Researcher: The target is an FHA domain-containing protein from Bacillaceae: MLRACLRVEEGHGFAQGAFIPFKRNRMLIGRSSEGNHLDVHFSNPYISRKHAVIQCENGTYTITNLKSKHGVEVNGLSLEPLQQIPLGNQDFISLAKGAVKLTFINQCEDGLETTKDLICPDRQVFKICREKRLVLIQGQPLRLNGKYMELLLFLEEHCDKVVSYDEIKKRIWPERFSDNSGMLHEVGQEELSALVYRLRKKLGKFGKKIVTAPGAGYMLEK

The starting design is a 64-residue minibinder: SDEDDRRLDFALGMMARLFVELAAIMRRIDNADSEAEFHALYREYSGVNREYRRYQREARELLR

Predicted structure:
Amino acid sequence: MLRACLRVEEGHGFAQGAFIPFKRNRMLIGRSSEGNHLDVHFSNPYISRKHAVIQCENGTYTITNLKSKHGVEVNGLSLEPLQQIPLGNQDFISLAKGAVKLTFINQCEDGLETTKDLICPDRQVFKICREKRLVLIQGQPLRLNGKYMELLLFLEEHCDKVVSYDEIKKRIWPERFSDNSGMLHEVGQEELSALVYRLRKKLGKFGKKIVTAPGAGYMLEK
Amino acid sequence: SDEDDRRLDFALGMMARLFVELAAIMRRIDNADSEAEFHALYREYSGVNREYRRYQREARELLR
């Protein structure tokens, strides 16, 4: 039996707080119609017939936006059509701009991240001083220039939240990005990945604070 | 149609499998010990990503 479920925070046809367990490695979510093969049905007209799918592969849960008319959001991040991202315990899912609100619950992953016996020596602090455009690693200044500093400051601006690949590319390479298109060929994903890799190396052990969110973007953890 | 639904199901399943593989490669890229290792891993990532995007396009076309 799969250990994950969805808790319905808001959705017509379900009691608030109702749990929908995952019985298979796949949960197709949409609006009920002419006997379509959905695993979870909502009657709200803003929900597309095939709105989203949650799939489990090798213990990893992902959600995919199935070209829904009114969208899929996870923790405030809007998914592009066919964009797929991982789901973690307690992730908040909004379908059709809040018409349906769900929490993903996975007992295999809960309770791990913040209850720690954290010993944090003062001189091992990673600090970003935006005003001076300066990074301090264990009290020592680290010189970051050009795109590295811009990237770090942009991620810090959204600390603890995923910034999409496209938003990062637009911010860091504005001179290459077309104003009215999402054209990614001018800034390849490899170029962004290399910039992040090199920034992580420059930050030493604190490079781990830059977290990769597969399929979605990057995040700086506080 | 039933056939379109079966093709969509297959494409979505392939996307799930390839996504897990891509995520594992990305984790290795994040932990690469050298530029050479980074580039080798990124070539591996690119190959798998090409397959992923093929199924993603198929799913997009099957969703009307």
């Amino acid at each position: 039996m799969l250990r994950a479920c969805l808790r319905v925070e808001e959705g017509h046809g379900f009691a608030q707080g109702a749990f929908i367990p995952f019985k298979r490695n796949r949960m197709l979510i949409g609006r009920s119609s002419e006997g379509n093969h959905l695993d979870v049905h909502f009657s709200n007209p803003y929900i597309s017939r095939k709105h989203a799918v949650i799939q489990c592969e090798n213990g990893t849960y992902t959600i995919t936006n199935l070209k829904s008319k009114h969208g899929v959001e996870v923790n405030g991040l809007s998914l592009e059509p066919l964009q797929q991202i991982p789901l973690g315990n307690q992730d908040f899912i909004s379908l059709a701009k809040g018409a349906v609100k769900l929490t993903f619950i996975n007992q295999c992953e809960d309770g791990l991240e913040t209850t720690k016996d954290l010993i944090c020596p003062d001189r091992q602090v990673f600090k970003i001083c935006r005003e001076k455009r300066l990074v301090l690693i264990q009290g020592q200044p680290l010189r970051l220039n050009g795109k590295y500093m811009e990237l770090l400051l942009f991620l810090e601006e959204h600390c603890d939240k995923v910034v999409s690949y496209d938003e990062i590319k637009k911010r860091i390479w504005p001179e290459r990005f077309s104003d009215n298109s999402g054209m990614l060929h001018e800034v390849g994903q490899e170029e962004l990945s290399a910039l992040v890799y090199r920034l992580r190396k420059k930050l030493g052990k604190f490079g781990k604070k830059i977290v990769t969110a597969p399929g979605a973007g990057y995040m700086l953890e506080k | 149609s039933d056939e379109d639904d079966r093709r969509l199901d297959f494409a979505l399943g392939m996307m799930a499998r390839l996504f897990v593989e891509l995520a594992a490669i990305m984790r290795r890229i994040d932990n690469a010990d050298s530029e050479a290792e980074f580039h080798a891993l990124y070539r591996e990532y690119s190959g798998v990503n090409r397959e992923y995007r093929r199924y993603q396009r198929e799913a997009r076309e099957l969703l009307r």

How does it sit?

Modeller: It forms two helices joined by a loop. Helix 1 crosses the target's strands, with F19 reaching toward the target's P214. The loop and early helix 2 meet a target helix around Y197, and the binder's tail returns to the target's L66 and L82. All structures and binding effects here are computed, not measured.

Researcher: In helix 1, L8 grazes the target's K50, while L12 rests against its V53 and L66. What does L8Q's place beside a charged neighbour, in L8→Q + L12→K, do?

Modeller: The pair is predicted to weaken binding sharply, and no reliable pose emerges. Lysine probably suits that hydrophobic patch poorly, though the substitutions aren't separated.

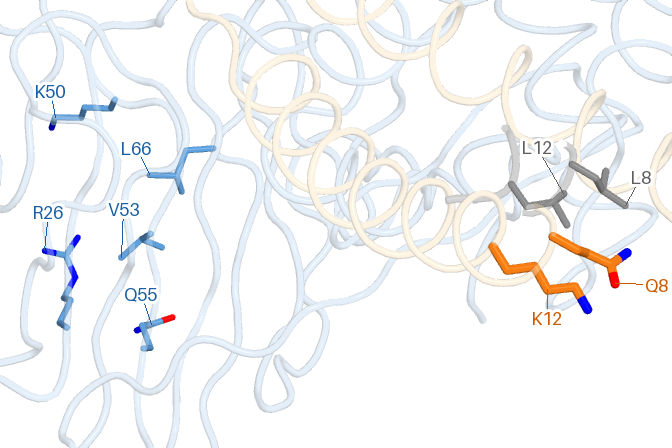
L8→Q + L12→K near the target's K50, V53 and L66, with old side chains gray, new ones orange and target residues blue. Dashes in these pictures mark polar contacts in a single prediction; some don't hold up in repeat predictions, and the text doesn't count them.

Researcher: Y52, in helix 2, lies against the target's Q84 and hydrogen-bonds to it. What about Y52→N?

Modeller: Predicted binding weakens. Asparagine keeps the hydrogen bond, and the binder's M15 and Q56 also engage Q84, but losing the ring's packing may outweigh that.

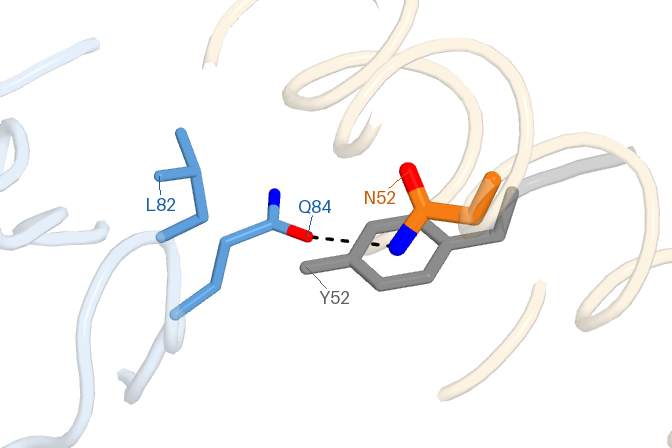
Y52→N beside the target's L82 and Q84.

Researcher: F19 nestles among the target's T62, Q84, I85, P86 and P214. And F19→D?

Modeller: Binding is predicted to weaken greatly, with no dependable placement. A small charged group likely cannot fill this largely nonpolar pocket and is costly to strip of water.

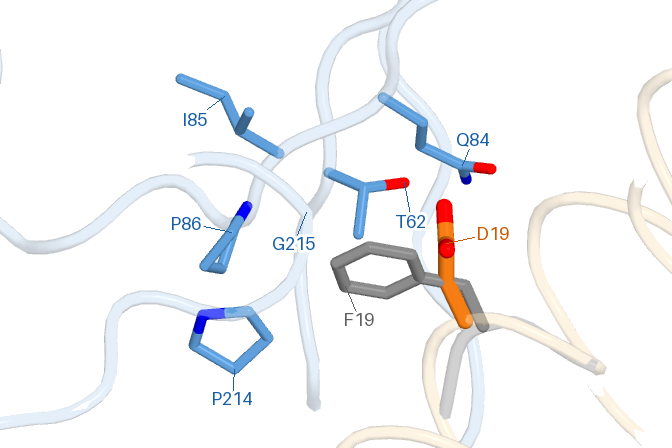
F19→D, laid onto the parent's pose, among the target's T62, I85, P86 and P214.

Researcher: In helix 2, E35 forms a salt bridge with the target's R198, and L63 touches its K50, L66 and L82. How does E35→F + L63→W fare?

Modeller: The prediction is much weaker binding and an uncertain pose. The missing charge pair or tryptophan's bulk could be responsible.

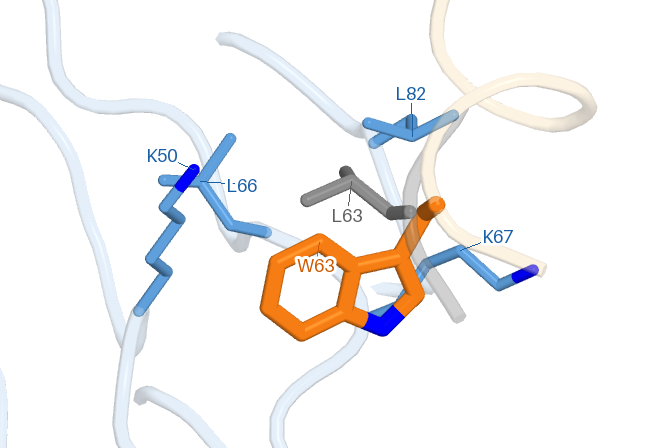
L63→W near the target's K50, L66 and L82.

Researcher: And E35→P + L63→R, replacing the same salt bridge and leucine contacts?

Modeller: That is predicted to weaken binding. P35 has no lasting contact, while R63 hydrogen-bonds to the backbone of the target's L66. The binder shifts, pulling F19 and A23 off the target's P214, which may add to the cost.

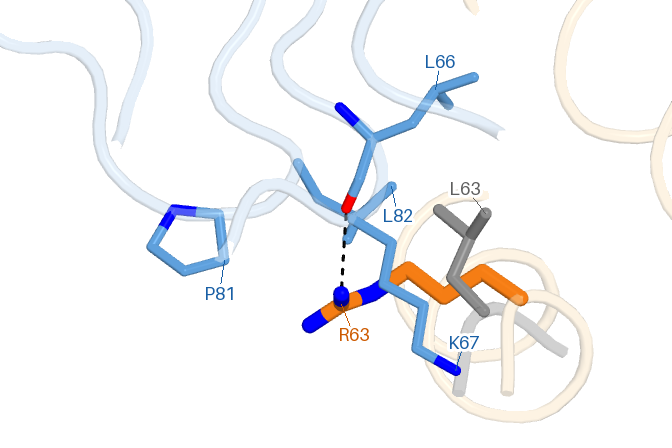
L63→R near the target's L66, K67 and L82, with the old binder laid onto the new pose.

Researcher: Also in helix 2, H39 only brushes the target's E190 and R198, and R60 lies against its K67 and L82. What follows from H39→Y + R60→A?

Modeller: Predicted binding strengthens, and this becomes the parent. Y39 meets E190 and hydrogen-bonds to R198, A60 keeps the backbone hydrogen bond to K67, and the binder's R53 gains a salt bridge with the target's E186. Removing a positive charge beside K67 may help, but the credit is shared.

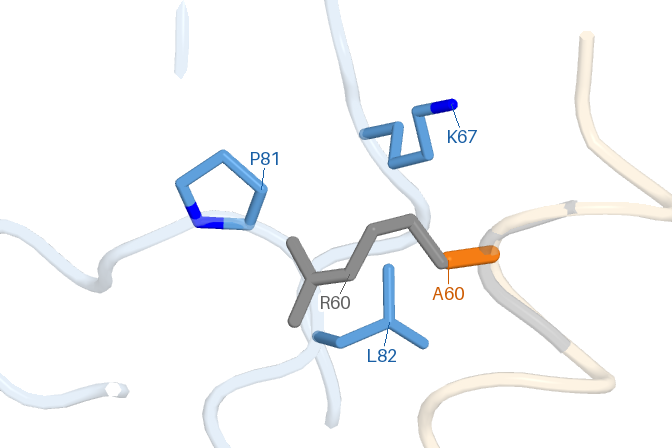
R60→A beside the target's K67 and L82.

Researcher: A23, in helix 1, touches the target's P214. What does A23→I do?

Modeller: It is predicted to strengthen binding and is carried forward. Isoleucine reaches the target's P86 as well, probably filling nonpolar space between the prolines.

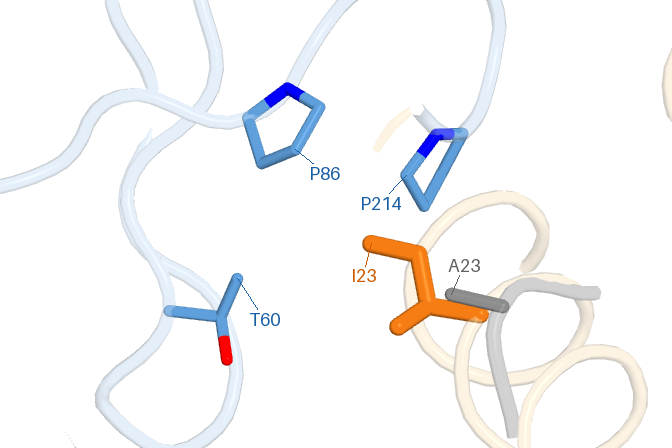
A23→I by the target's P86 and P214.

Researcher: D5 pairs with the target's K50, and L12 covers its V53 and L66. What of D5→Y + L12→M?

Modeller: Predicted binding is about the same, so the parent stays. Y5 trades the salt bridge for contact with the target's H37. M12 keeps leucine's contacts and adds the target's R26, suggesting another hydrophobic chain fits here.

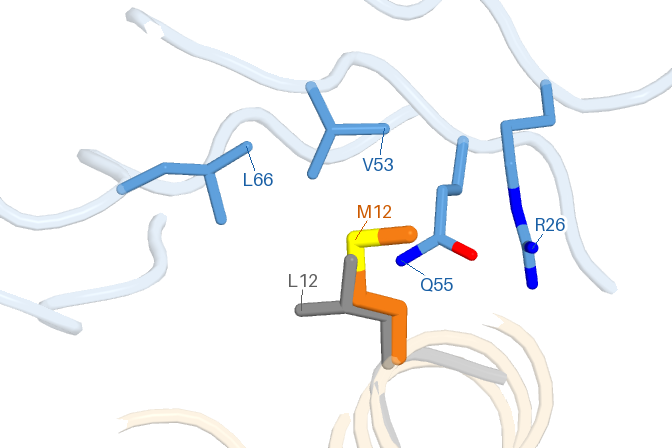
L12→M near the target's R26, V53 and L66.

Researcher: Take E35→Q + L63→D, with E35 paired to the target's R198 and L63 against its K50, L66, K67 and L82.

Modeller: A large weakening of binding is predicted. Q35 hardly reaches R198, and D63 retains only L66. Losing both a charge pair and nonpolar cover is the likely cause.

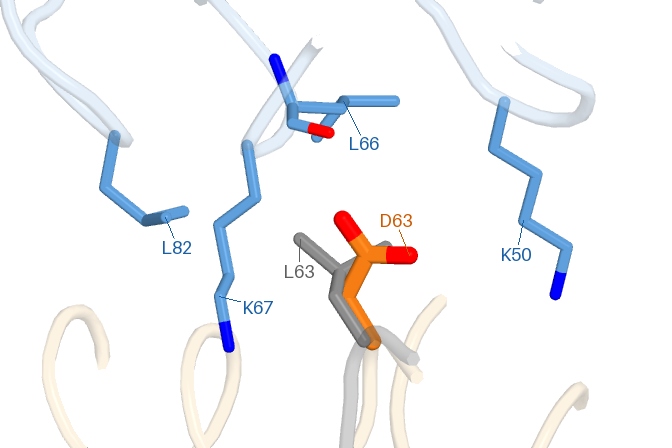
L63→D among the target's K50, L66, K67 and L82.

Researcher: M15, in helix 1, touches the target's L82, and R53, in helix 2, pairs with its E186. What about M15→E + R53→E?

Modeller: These are predicted to weaken binding severely. E15 leaves L82, and E53 puts a negative charge near E186, presumably turning attraction into repulsion.

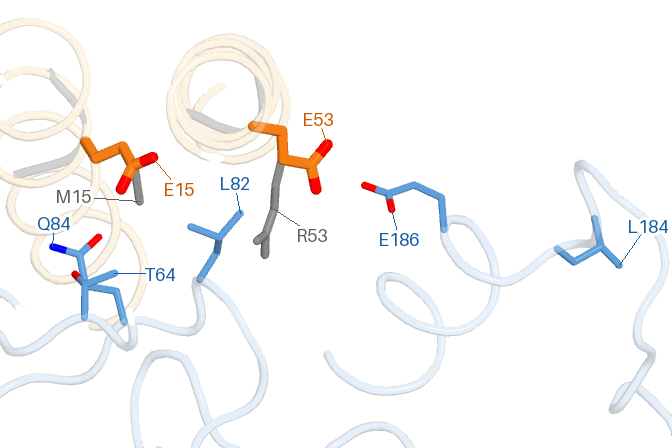
M15→E + R53→E near the target's L82, Q84 and E186.

Researcher: And Y39→W + R53→Y, where Y39 hydrogen-bonds to the target's R198 and R53 has that salt bridge?

Modeller: Binding is predicted to weaken. W39 lies against the target's E190 and A194, and Y53 hydrogen-bonds to its H185, apparently too little to replace the links to R198 and E186.

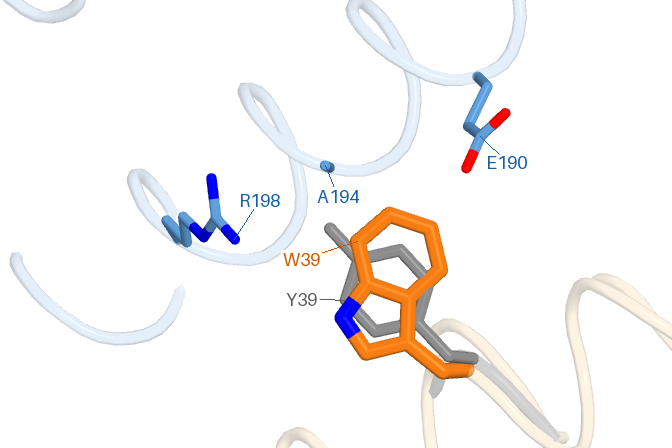
Y39→W beside the target's E190, A194 and R198.

Researcher: F19 now also reaches the target's G215, and A60 touches its L82. How does F19→L + A60→S compare?

Modeller: Weaker binding is predicted. S60 adds a hydrogen bond to the target's K67, but L19 loses the target's P86, P214 and G215. Leucine seems too small to span the pocket.

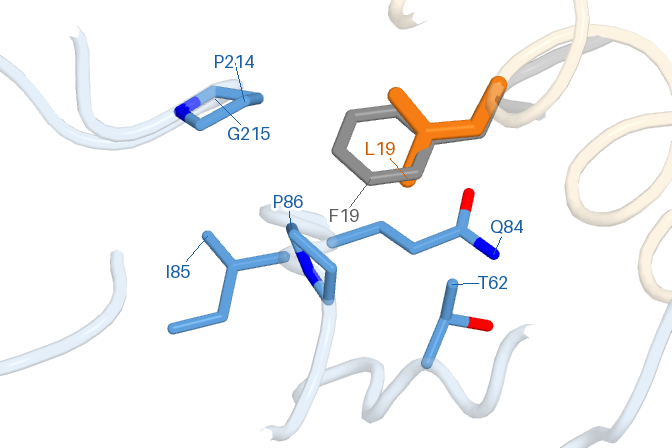
F19→L among the target's T62, P86, P214 and G215.

Researcher: D9, in helix 1, pairs with the target's R26, and Y39 meets its E190 and R198. What comes of D9→E + Y39→H?

Modeller: Predicted binding hardly changes, and neither is kept. E9 preserves the salt bridge, while H39 makes only faint contact. Tyrosine may therefore matter little, unless E9 compensates.

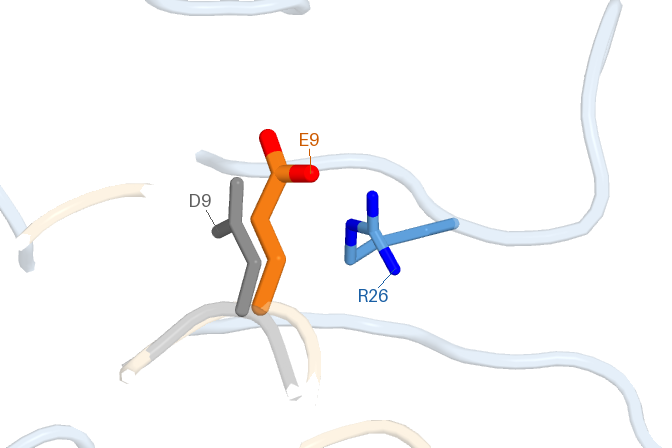
D9→E beside the target's R26.

Researcher: M26, late in helix 1, touches the target's P214, and Y52 its Q84. What about M26→Q + Y52→N?

Modeller: Together they are predicted to strengthen binding, giving a new parent. Q26 settles against the target's T212, and the binder's M15, N52 and Q56 all hydrogen-bond to Q84. Since Y52→N alone fared worse, Q26 may be responsible, but the parent has also changed since then.

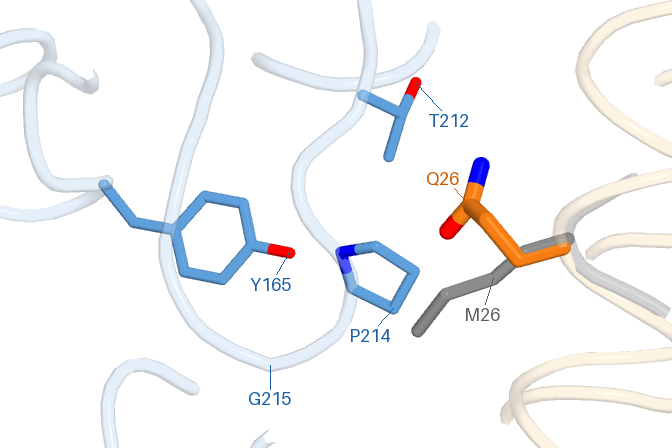
M26→Q near the target's T212 and P214.

Researcher: I23 touches the target's P86 and P214, and E35 pairs with its R198. And I23→E + E35→D?

Modeller: Predicted binding weakens markedly. D35 keeps the salt bridge, but E23 loses P86, and the binder's A32 loses its hydrogen bond to the target's Y197. A charge between the prolines is a plausible culprit, though the shorter acid may contribute.

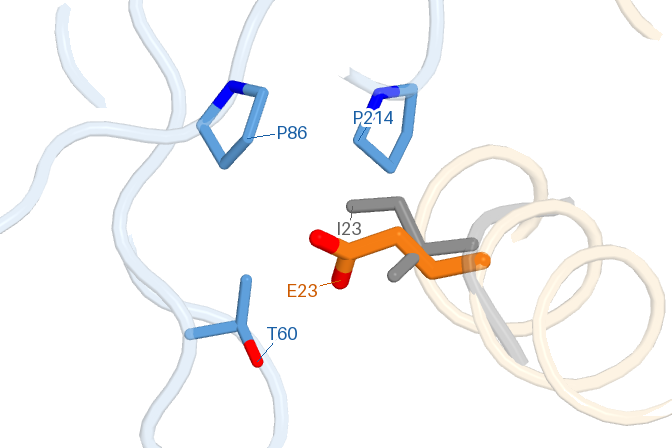
I23→E by the target's P86 and P214.

Researcher: In helix 1, G13 skims the target's R26 and Q55, and A16 rests on Q55. What does G13→L + A16→F do?

Modeller: It leaves predicted binding essentially level, so the parent stands. L13 adds little. F16 reaches the target's C56, E57 and T62, but the binder's R17 and V20 lose E57, perhaps cancelling the gain.

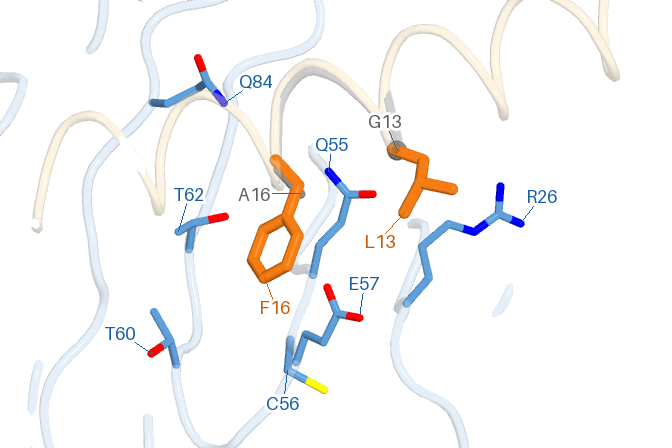
G13→L + A16→F near the target's Q55, E57 and T62.

Researcher: L8 now leans on the target's K50, and A32, in the loop, makes backbone hydrogen bonds with its Y197 and K201. What about L8→Y + A32→W?

Modeller: The pair is predicted to weaken binding greatly. Y8 still touches K50, but W32 finds no stable partner and the binder shifts, taking I23 off the target's P214. The loop may not accommodate such bulk.

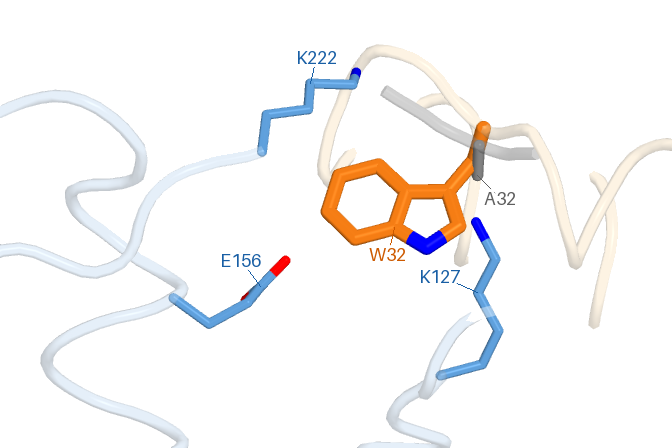
A32→W with the target's K127, E156 and K222, the old binder laid onto the new pose.

Researcher: Which design comes out best?

Modeller: The one carrying A23→I + M26→Q + H39→Y + Y52→N + R60→A. It has a confidently modelled interface and is predicted to bind far more strongly than the start: SDEDDRRLDFALGMMARLFVELIAIQRRIDNADSEAEFYALYREYSGVNRENRRYQREAAELLR

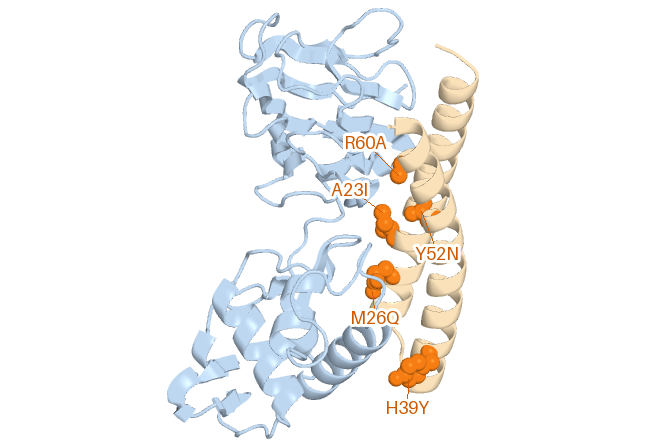
The final complex, target pale blue and binder pale orange, with side chains that differ from the start as orange spheres.

Researcher: What does this target want from a binder?

Modeller: The predictions favor phenylalanine at binder position 19 and isoleucine at 23, against the target's P86 and P214. Those positions have the clearest evidence, from single substitutions. Paired substitutions suggest hydrophobic chains at 12 and 63 around the target's L66, glutamate at 35 for its R198, arginine at 53 for its E186, and small residues at 32 and 60. Glutamine at 26 with asparagine at 52 is favored as a pair. The predictions argue against charges at 12, 15, 19, 23 and 63, an acid facing the target's E186, and tryptophan in the loop or at 63.